Changing a minibinder against a bacterial CMP/dCMP-type deaminase domain

The target is a bacterial CMP/dCMP-type deaminase domain-containing protein.

Target sequence: MITTQDYTYLERCVELAAIALEEGNEPFGSVLVSEGGDILFEDYNKISSGDPTKHPEFAIAQFASIHLSESERHHATVYTSGEHCPMCASAHGLAGLGRIVYASSSAQLREWRKEWGQKASNLKR

Starting binder sequence: RRYYTREEVAAIIEEEQTRRLREVTDAEFSIEVDPATFRPTVRAPTADIRLIRPVVAHRGNVLVALNIFEVRDKRTGEIRRVPLFFAFRLRQ

Structure prediction before any mutation:
């Protein structure tokens, strides 16, 4: 169930995705939100740096593992413009992170990459 | 890299939103997307579809948009939320 507050955080993800795209990356943005509603960390896709693992969801898992207790990670929510790839999904699970709210599914993203992926991304294809 | 006019983007969004909503409802509807704002307007005579929160981010010549529709399932009366995410580079 998506609440009014969830939309506020998804809006931030959209803004971050636009930043990523403007810098020549794929349009992915993500935020980590505490149980109390505070944005603890945010990031966007930076694979144009040459590092193909520079995904915001992965950076979130690393940040949470270093800075949050196990309980805080479990009760936090990750908001993201696109569903976690396998690497990011594994990192999310290892970090013991909780709820995920995403704007687009992996199936939807694969379909766009067939039809629009080159249109919205500067990644290798 | 591919760049699009505002009119091309509006048409693509309109087509994709129509296609995606057809997957979840048989109701009659039409969608028009304003190339100035990229905001969809939905006309559904049976009132089974509505846009609950459009989000559009413009930065320089890039556009990222998230549209969330609510669709009422005619068989169960349950409401489904259909998020649709778009990202484009706009032609100057």
């Amino acid at each position: 169930m998506i609440t009014t507050q969830d939309y506020t955080y998804l809006e931030r993800c959209v803004e971050l995705a636009a930043i990523a795209l403007e810098e020549g990356n794929e349009p992915f943005g993500s935020v980590l939100v505490s149980e109390g509603g505070d944005i603890l960390f945010e990031d966007y896709n930076k694979i144009s740096s040459g590092d193909p693992t520079k995904h915001p969801e992965f950076a979130i898992a690393q940040f949470a593992s270093i800075h949050l207790s196990e309980s805080e990670r479990h009760h936090a929510t990750v908001y993201t413009s696109g569903e976690h790839c396998p690497m990011c999904a594994s990192a999310h699970g290892l970090a013991g992170l909780g709820r995920i709210v995403y704007a687009s599914s992996s199936a939807q993203l694969r379909e766009w990459r067939k039809e629009w992926g080159q249109k919205a991304s500067n990644l290798k294809r | 890299r591919r760049y699009y006019t505002r009119e091309e983007v509006a048409a693509i969004i309109e087509e994709e939103q129509t296609r995606r909503l057809r997957e979840v409802t048989d109701a009659e509807f039409s969608i028009e997307v304003d190339p100035a704002t990229f905001r969809p307007t939905v006309r559904a005579p049976t009132a089974d579809i509505r846009l609950i929160r459009p989000v559009v981010a413009h930065r320089g010549n890039v556009l990222v948009a998230l549209n969330i529709f609510e669709v009422r399932d005619k068989r169960t009366g349950e409401i489904r939320r259909v998020p649709l995410f778009f990202a484009f580079r706009l032609r100057q």

Every structure and binding effect described here is a computational prediction, with no experimental measurement behind it.

1. The first candidate changes the binder's arginine 53 to asparagine and proline 83 to alanine. It ranks far lower than the starting design, which remains the baseline. Arg53, on strand 3, lies against the target's Tyr7 and forms a salt bridge with Glu11, while Pro83, on strand 5, only grazes the target's Ala103 and Gln108. The candidate cannot be placed reliably on the target. Short, neutral asparagine cannot supply that salt bridge, a plausible cause, though either change could contribute.

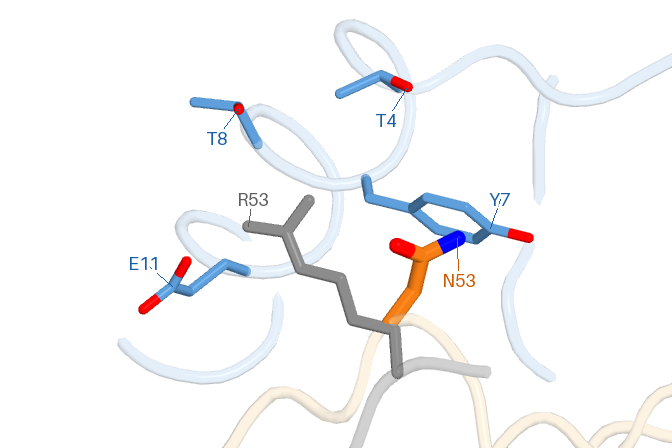
Arginine 53 to asparagine, overlaid on the baseline pose near Tyr7 and Glu11, with the old side chain gray, the new one orange and target residues blue. The close-ups each come from a single predicted structure, whose polar contacts are dashed; the text goes by what most predictions agree on, which may be fewer bonds.

2. Tyrosine 4 goes to valine and phenylalanine 85 to leucine. Predicted binding is reduced, and the baseline stands. Tyr4 sits in a loop without lasting target contact, whereas Phe85, on strand 5, rests against the target's Ser81 and Ser104. Leucine may fill that space less well while adding no polar group for the serines, but the candidate's position is too uncertain to tell.

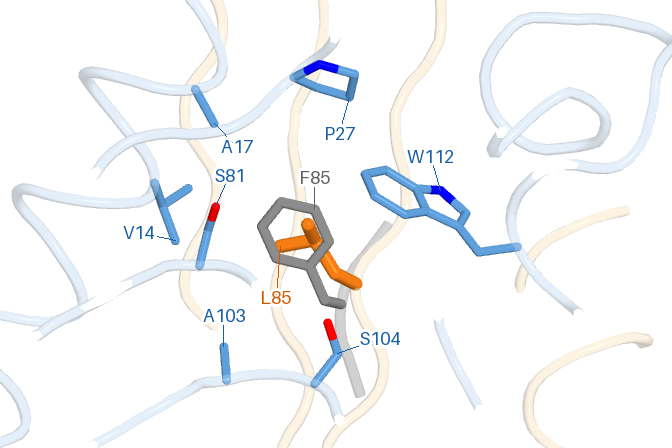
Phenylalanine 85 to leucine, with the target's Pro27, Ser81 and Ser104.

3. Two changes fall on strand 3: arginine 53 to glutamate and valine 55 to proline. The candidate is inferior by the score and is set aside. In the baseline, Arg53 pairs with the target's Glu11, and Val55 covers Glu11 and Val14. No dependable binding arrangement emerges for the candidate. Glutamate would face a like charge, and proline lacks the backbone NH that strands use for pairing, so both are reasonable suspects.

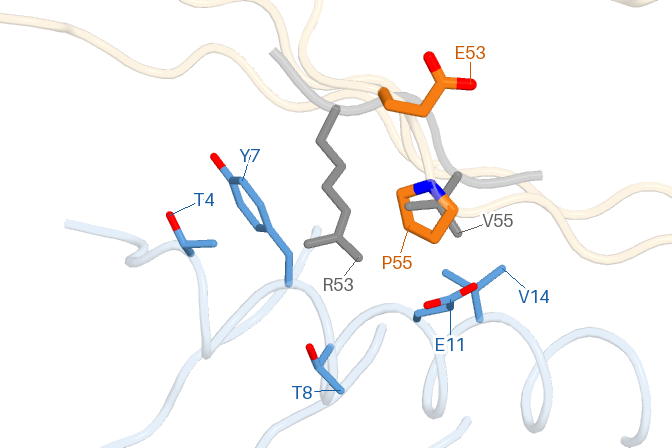
Arginine 53 to glutamate and valine 55 to proline, near the target's Tyr7, Glu11 and Val14.

4. With arginine 2 to lysine and leucine 63 to methionine, the design is expected to be a weaker binder, so neither is kept. Arg2, in a loop, has no regular partner on the target, and Leu63, on strand 4, just brushes the target's Leu21. Both changes are conservative, yet the modelled placement becomes uncertain. The contacts do not explain why.

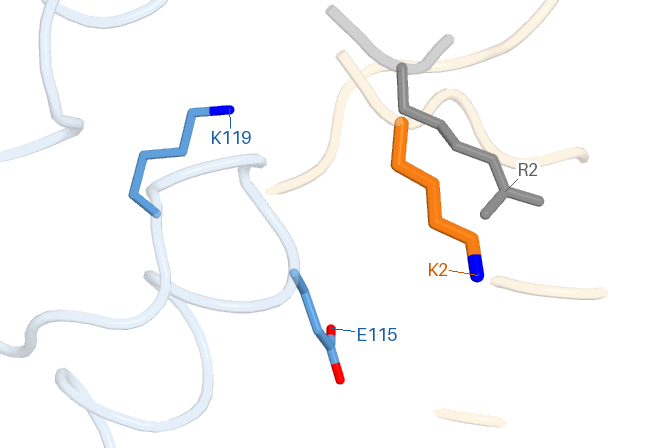
Arginine 2 to lysine, with the target's Glu115 and Lys119.

5. This candidate carries arginine 1 to phenylalanine and glutamate 16 to aspartate. Predicted binding is essentially unchanged, as is the baseline. The loop residue at position 1 gives up a faint touch on the target's Gly24, and position 16, in helix 1, has no consistent contact with either side chain. The binder's Pro83 settles against the target's Ala103. Little is at stake at either changed position, which fits the result.

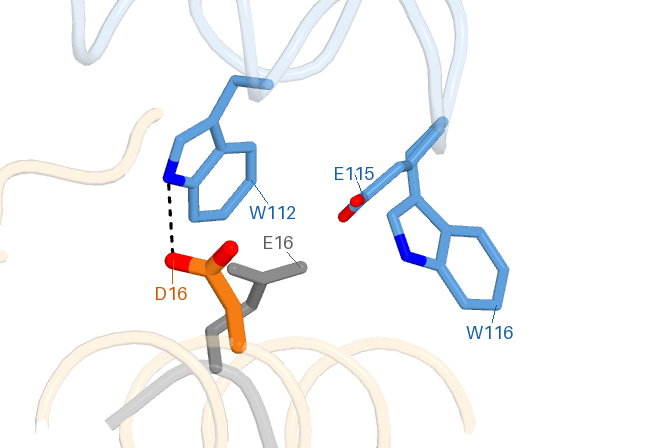
Glutamate 16 to aspartate, with the target's Trp112, Glu115 and Trp116.

6. Valine 62 changes to alanine and proline 83 to leucine. The candidate ranks far higher and becomes the baseline, carrying both changes forward. On strand 4, Ala62 keeps valine's contacts with the target's Leu21 and Glu22 using less bulk. Leu83 lightly touches the target's Leu10, Tyr102 and Ala103, where proline grazed Ala103 and Gln108, and the binder's Arg81 now lies against the target's Ile2. Alanine may allow a closer approach, and leucine may suit both the strand and its hydrophobic surroundings, but their contributions cannot be separated.

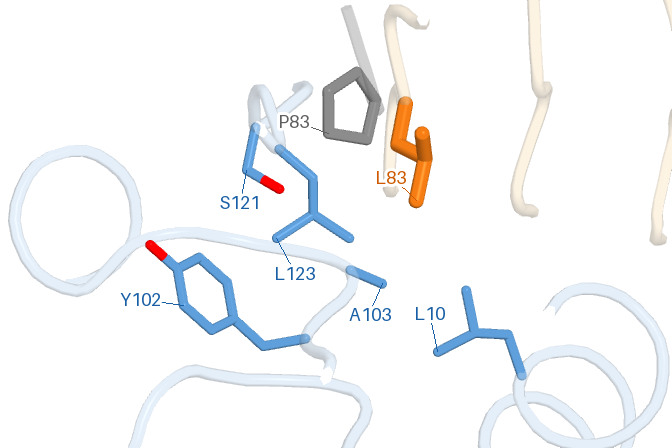
Proline 83 to leucine, with the target's Leu10, Tyr102 and Ala103.

7. Next come arginine 59 to tyrosine and leucine 83 to isoleucine. Predicted binding is greatly reduced, and candidate 6 stays the baseline. On strand 3, Tyr59 still covers the target's Ala18, Ile19 and Glu22, but arginine's salt bridge to Glu22 is gone. Ile83 meets the target's Ile2 and Ala103, and the binder shifts, its Asn61 gaining a backbone hydrogen bond to Glu22. The lost charge pair or isoleucine's different branching may outweigh these new contacts.

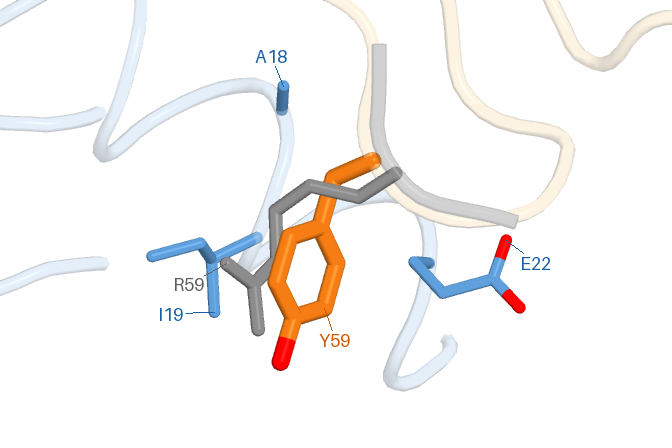
Arginine 59 to tyrosine, with the target's Ala18, Ile19 and Glu22.

8. Strand 5 takes leucine 83 to threonine and phenylalanine 85 to valine. The result is inferior by the score and is dropped. Thr83 sits against the target's Ala103 but lacks leucine's light touches on Leu10 and Tyr102. Phe85 spans the target's Ala17, Ser81, Ala103 and Ser104 in the baseline, while Val85 reaches only Ala103. Two shorter side chains probably leave this surface underfilled.

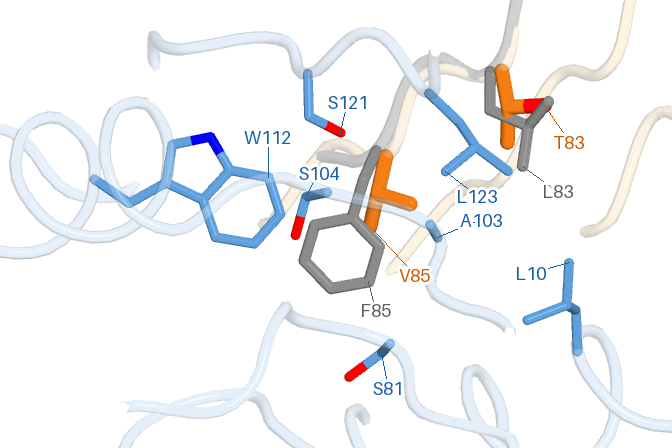
Leucine 83 to threonine and phenylalanine 85 to valine, near the target's Leu10, Ser81, Ala103 and Ser104.

9. Isoleucine 52 goes to valine and glutamate 70 to aspartate. The candidate ranks about level with the baseline and does not replace it. On strand 3, Val52 preserves the contact with the target's Tyr7, suggesting that isoleucine's extra carbon is dispensable. On strand 4, Asp70 loses only a marginal touch on the same ring. New hydrogen bonds from the binder's Arg1 and Arg89 to the target backbone at Gly24 and Asn25 bring no net gain.

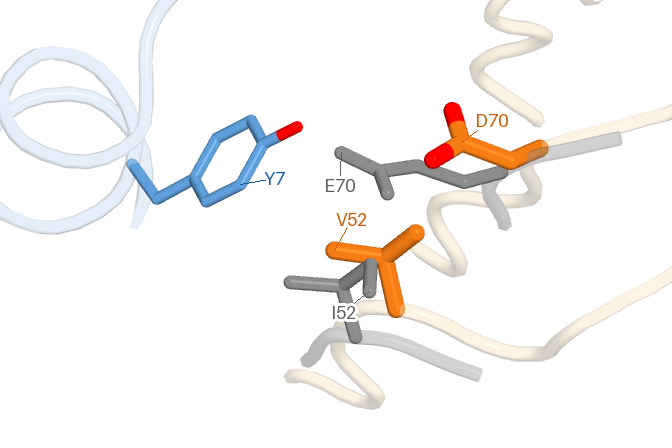
Isoleucine 52 to valine and glutamate 70 to aspartate, with the target's Tyr7.

10. Changing leucine 66 to tryptophan and phenylalanine 88 to leucine gives what is expected to be a much weaker binder, and the baseline holds. Leu66, on strand 4, fits against the target's Val14 and Ala103, while Phe88, on strand 5, only skims the target's Leu21. The candidate finds no convincing position. Tryptophan may be too large for leucine's space, although the loss of Phe88 could also matter.

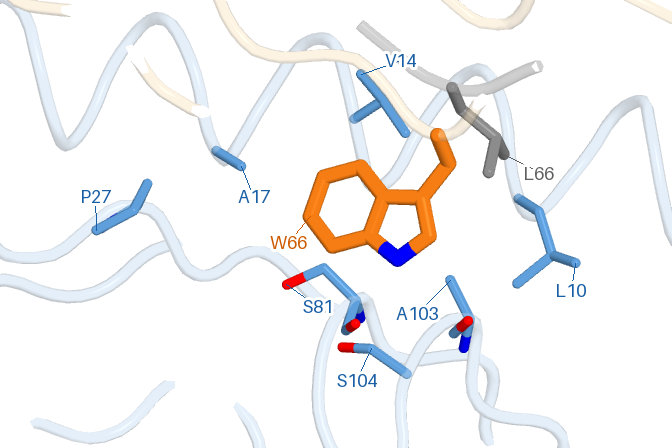
Leucine 66 to tryptophan, with the target's Leu10, Val14 and Ala103.

11. Leucine 63 to methionine is now paired with phenylalanine 86 to methionine. Predicted binding is about the same, and neither is adopted. Met63 brushes the target's Leu21 just as leucine does. On strand 5, Met86 reaches the target's Trp112, whereas Phe86 has no persistent contact in this baseline. The binder's Arg20 and Ala57 also meet the target's Gln108 and Glu15, respectively. Extra contacts evidently need not raise a design's rank.

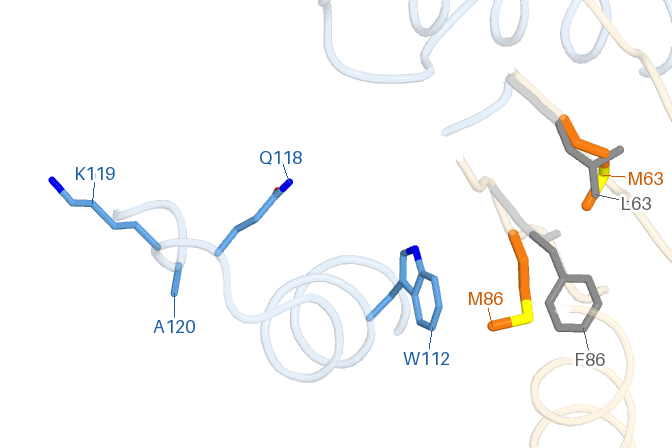
Phenylalanine 86 to methionine and leucine 63 to methionine, with target residues including Trp112 and Lys119.

12. Here alanine 62 changes to leucine and arginine 89 to glutamine. The candidate ranks far lower and is discarded. Ala62 nestles against the target's Leu21 and Glu22, and Arg89, on strand 5, also leans on Leu21. After the changes, the binder's placement is unreliable. Crowding at position 62 would fit the earlier gain when valine gave way to alanine, but both comparisons include a second change.

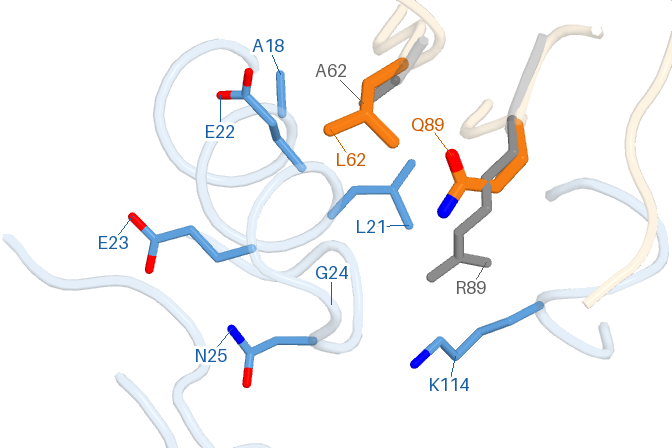
Alanine 62 to leucine and arginine 89 to glutamine, overlaid on the baseline pose near the target's Leu21 and Glu22.

13. Arginine 1 goes to isoleucine and phenylalanine 85 to glutamine. Predicted binding is greatly improved, and both changes enter the new baseline. Position 1 has no stable contact before or after. Where Phe85 offered only nonpolar contact, Gln85 hydrogen-bonds to the target's Ser81 and to the backbone at Pro27 and Ser81, while its own backbone pairs with the target's Ser104 and Ser106. The binder's Tyr4 gains a hydrogen bond to the target's Gln108, and Leu83 settles on the target's Leu10, although Arg81 loses a hydrogen bond to the target's Tyr7. Glutamine plausibly satisfies polar groups that phenylalanine, leucine and valine cannot.

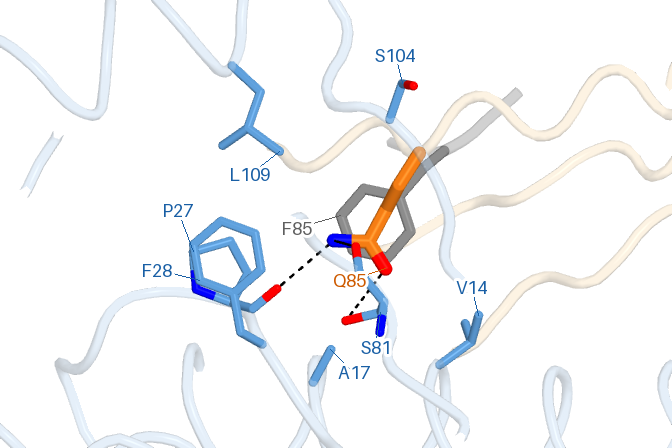
Phenylalanine 85 to glutamine, with the target's Pro27, Ser81 and Ser104.

14. Threonine 18 to arginine accompanies glutamine 85 to phenylalanine. This pair is markedly inferior by the score, leaving candidate 13 as the baseline. Position 18, in helix 1, engages the target in neither form. Phe85 returns to the target's Ala17, Ser81, Ala103 and Ser104 without glutamine's hydrogen bonds. The binder shifts, and its Tyr4 and Glu16 lose contact with the target's Gln108 and Ser106, respectively. Since Ile1 is still present, this strengthens the case for Gln85, though an effect of Arg18 is not excluded.

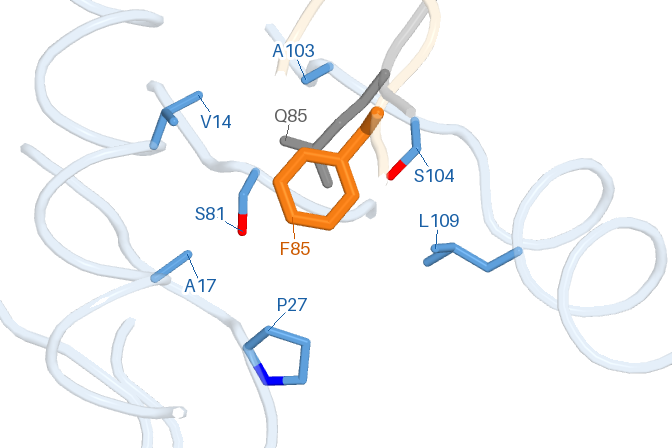
Glutamine 85 to phenylalanine, with the target's Ala17, Pro27, Ser81 and Ser104.

15. With arginine 20 to glutamate and valine 64 to tyrosine, predicted binding is sharply reduced, and the baseline is retained. Arg20, in helix 1, makes no sustained contact. Val64, on strand 4, sits against the target's Val14, Ala17 and Ala18, small side chains that let the binder lie close to their helix. A tyrosine ring could wedge the surfaces apart, but the candidate's placement is too doubtful to confirm this or to discount the charge reversal.

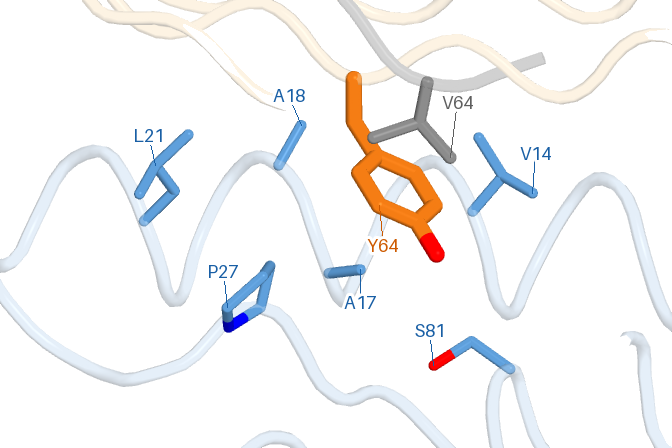
Valine 64 to tyrosine, with the target's Val14, Ala17 and Ala18.

16. Isoleucine 68 changes to tryptophan and phenylalanine 88 to isoleucine. A much weaker binder is expected, so the baseline stays. Ile68, on strand 4, rests on the target's Tyr7, and Phe88 in this baseline contacts the target's Gln108. No trustworthy arrangement is found for the candidate. As in candidate 10, a bulky tryptophan arrives just as Phe88 is removed, so crowding and the missing ring are both possible explanations.

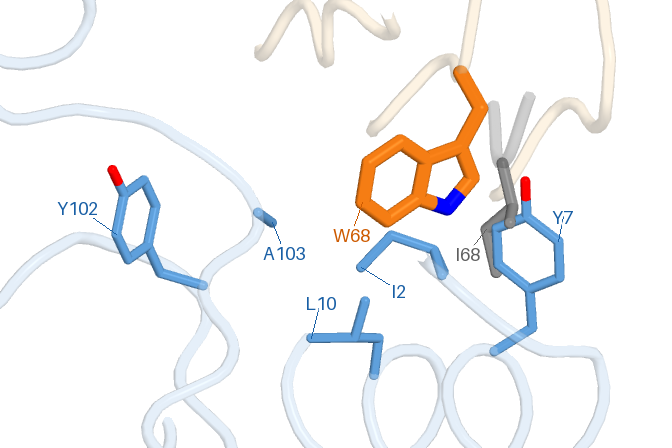
Isoleucine 68 to tryptophan, with the target's Ile2, Tyr7 and Leu10.

17. Valine 55 goes to arginine and leucine 84 to phenylalanine. The candidate ranks far lower and is not kept. Arg55 still touches the target's Glu11 and adds a salt bridge to Glu15, but gives up valine's contact with Val14. On strand 5, Leu84 lies along the target's Ser104 and Ser106, while Phe84 only grazes Ser104. Hydrogen bonds from the binder's Tyr4, Glu16 and Glu70 also disappear. An exposed salt bridge appears to be poor compensation for the lost fit.

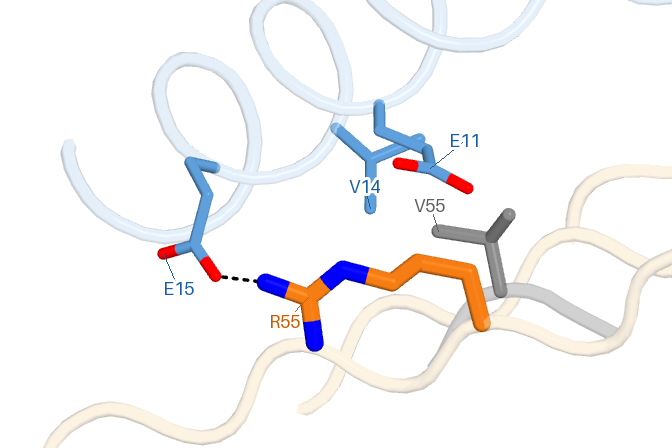
Valine 55 to arginine, with the target's Glu11, Val14 and Glu15.

The best design overall is candidate 13, which ranks far higher than the start and has a confidently predicted interface. It carries arginine 1 to isoleucine, valine 62 to alanine, proline 83 to leucine and phenylalanine 85 to glutamine.

Its sequence: IRYYTREEVAAIIEEEQTRRLREVTDAEFSIEVDPATFRPTVRAPTADIRLIRPVVAHRGNALVALNIFEVRDKRTGEIRRVLLQFAFRLRQ

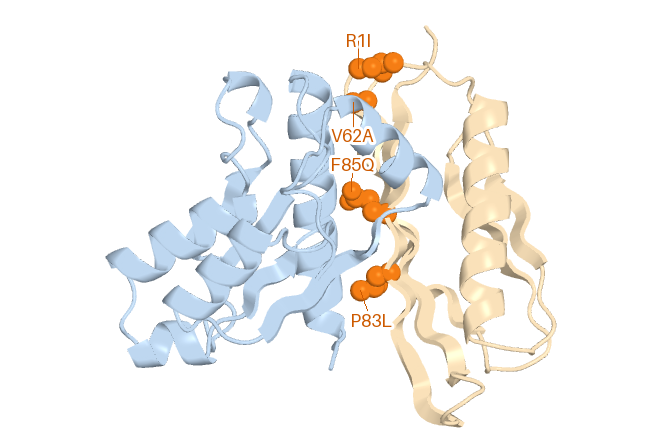
The whole final complex, with the target pale blue, the binder pale orange and side chains that differ from the start as orange spheres.

Along the target helix containing Tyr7, Val14 and Ala18, the predictions favor compact hydrophobic side chains on the binder: isoleucine or valine at 52, valine at 55 and 64, alanine at 62, leucine at 66 and isoleucine at 68. They also favor keeping the binder's Arg53 and Arg59 opposite the target's Glu11 and Glu22.

On strand 5, the best-supported preference is for glutamine at 85, hydrogen-bonding to the target at Pro27 and Ser81. Beside it, the predictions favor leucines at 83 and 84, with the binder's backbone pairing with the target's Ser104 and Ser106, and retaining Phe88 against the target's Gln108.

Because changes come in pairs, these preferences are inferences. The predictions argue against extra bulk at 62, 64, 66 and 68, proline or arginine at 55, removal of either salt-bridging arginine, and a purely nonpolar side chain at 85.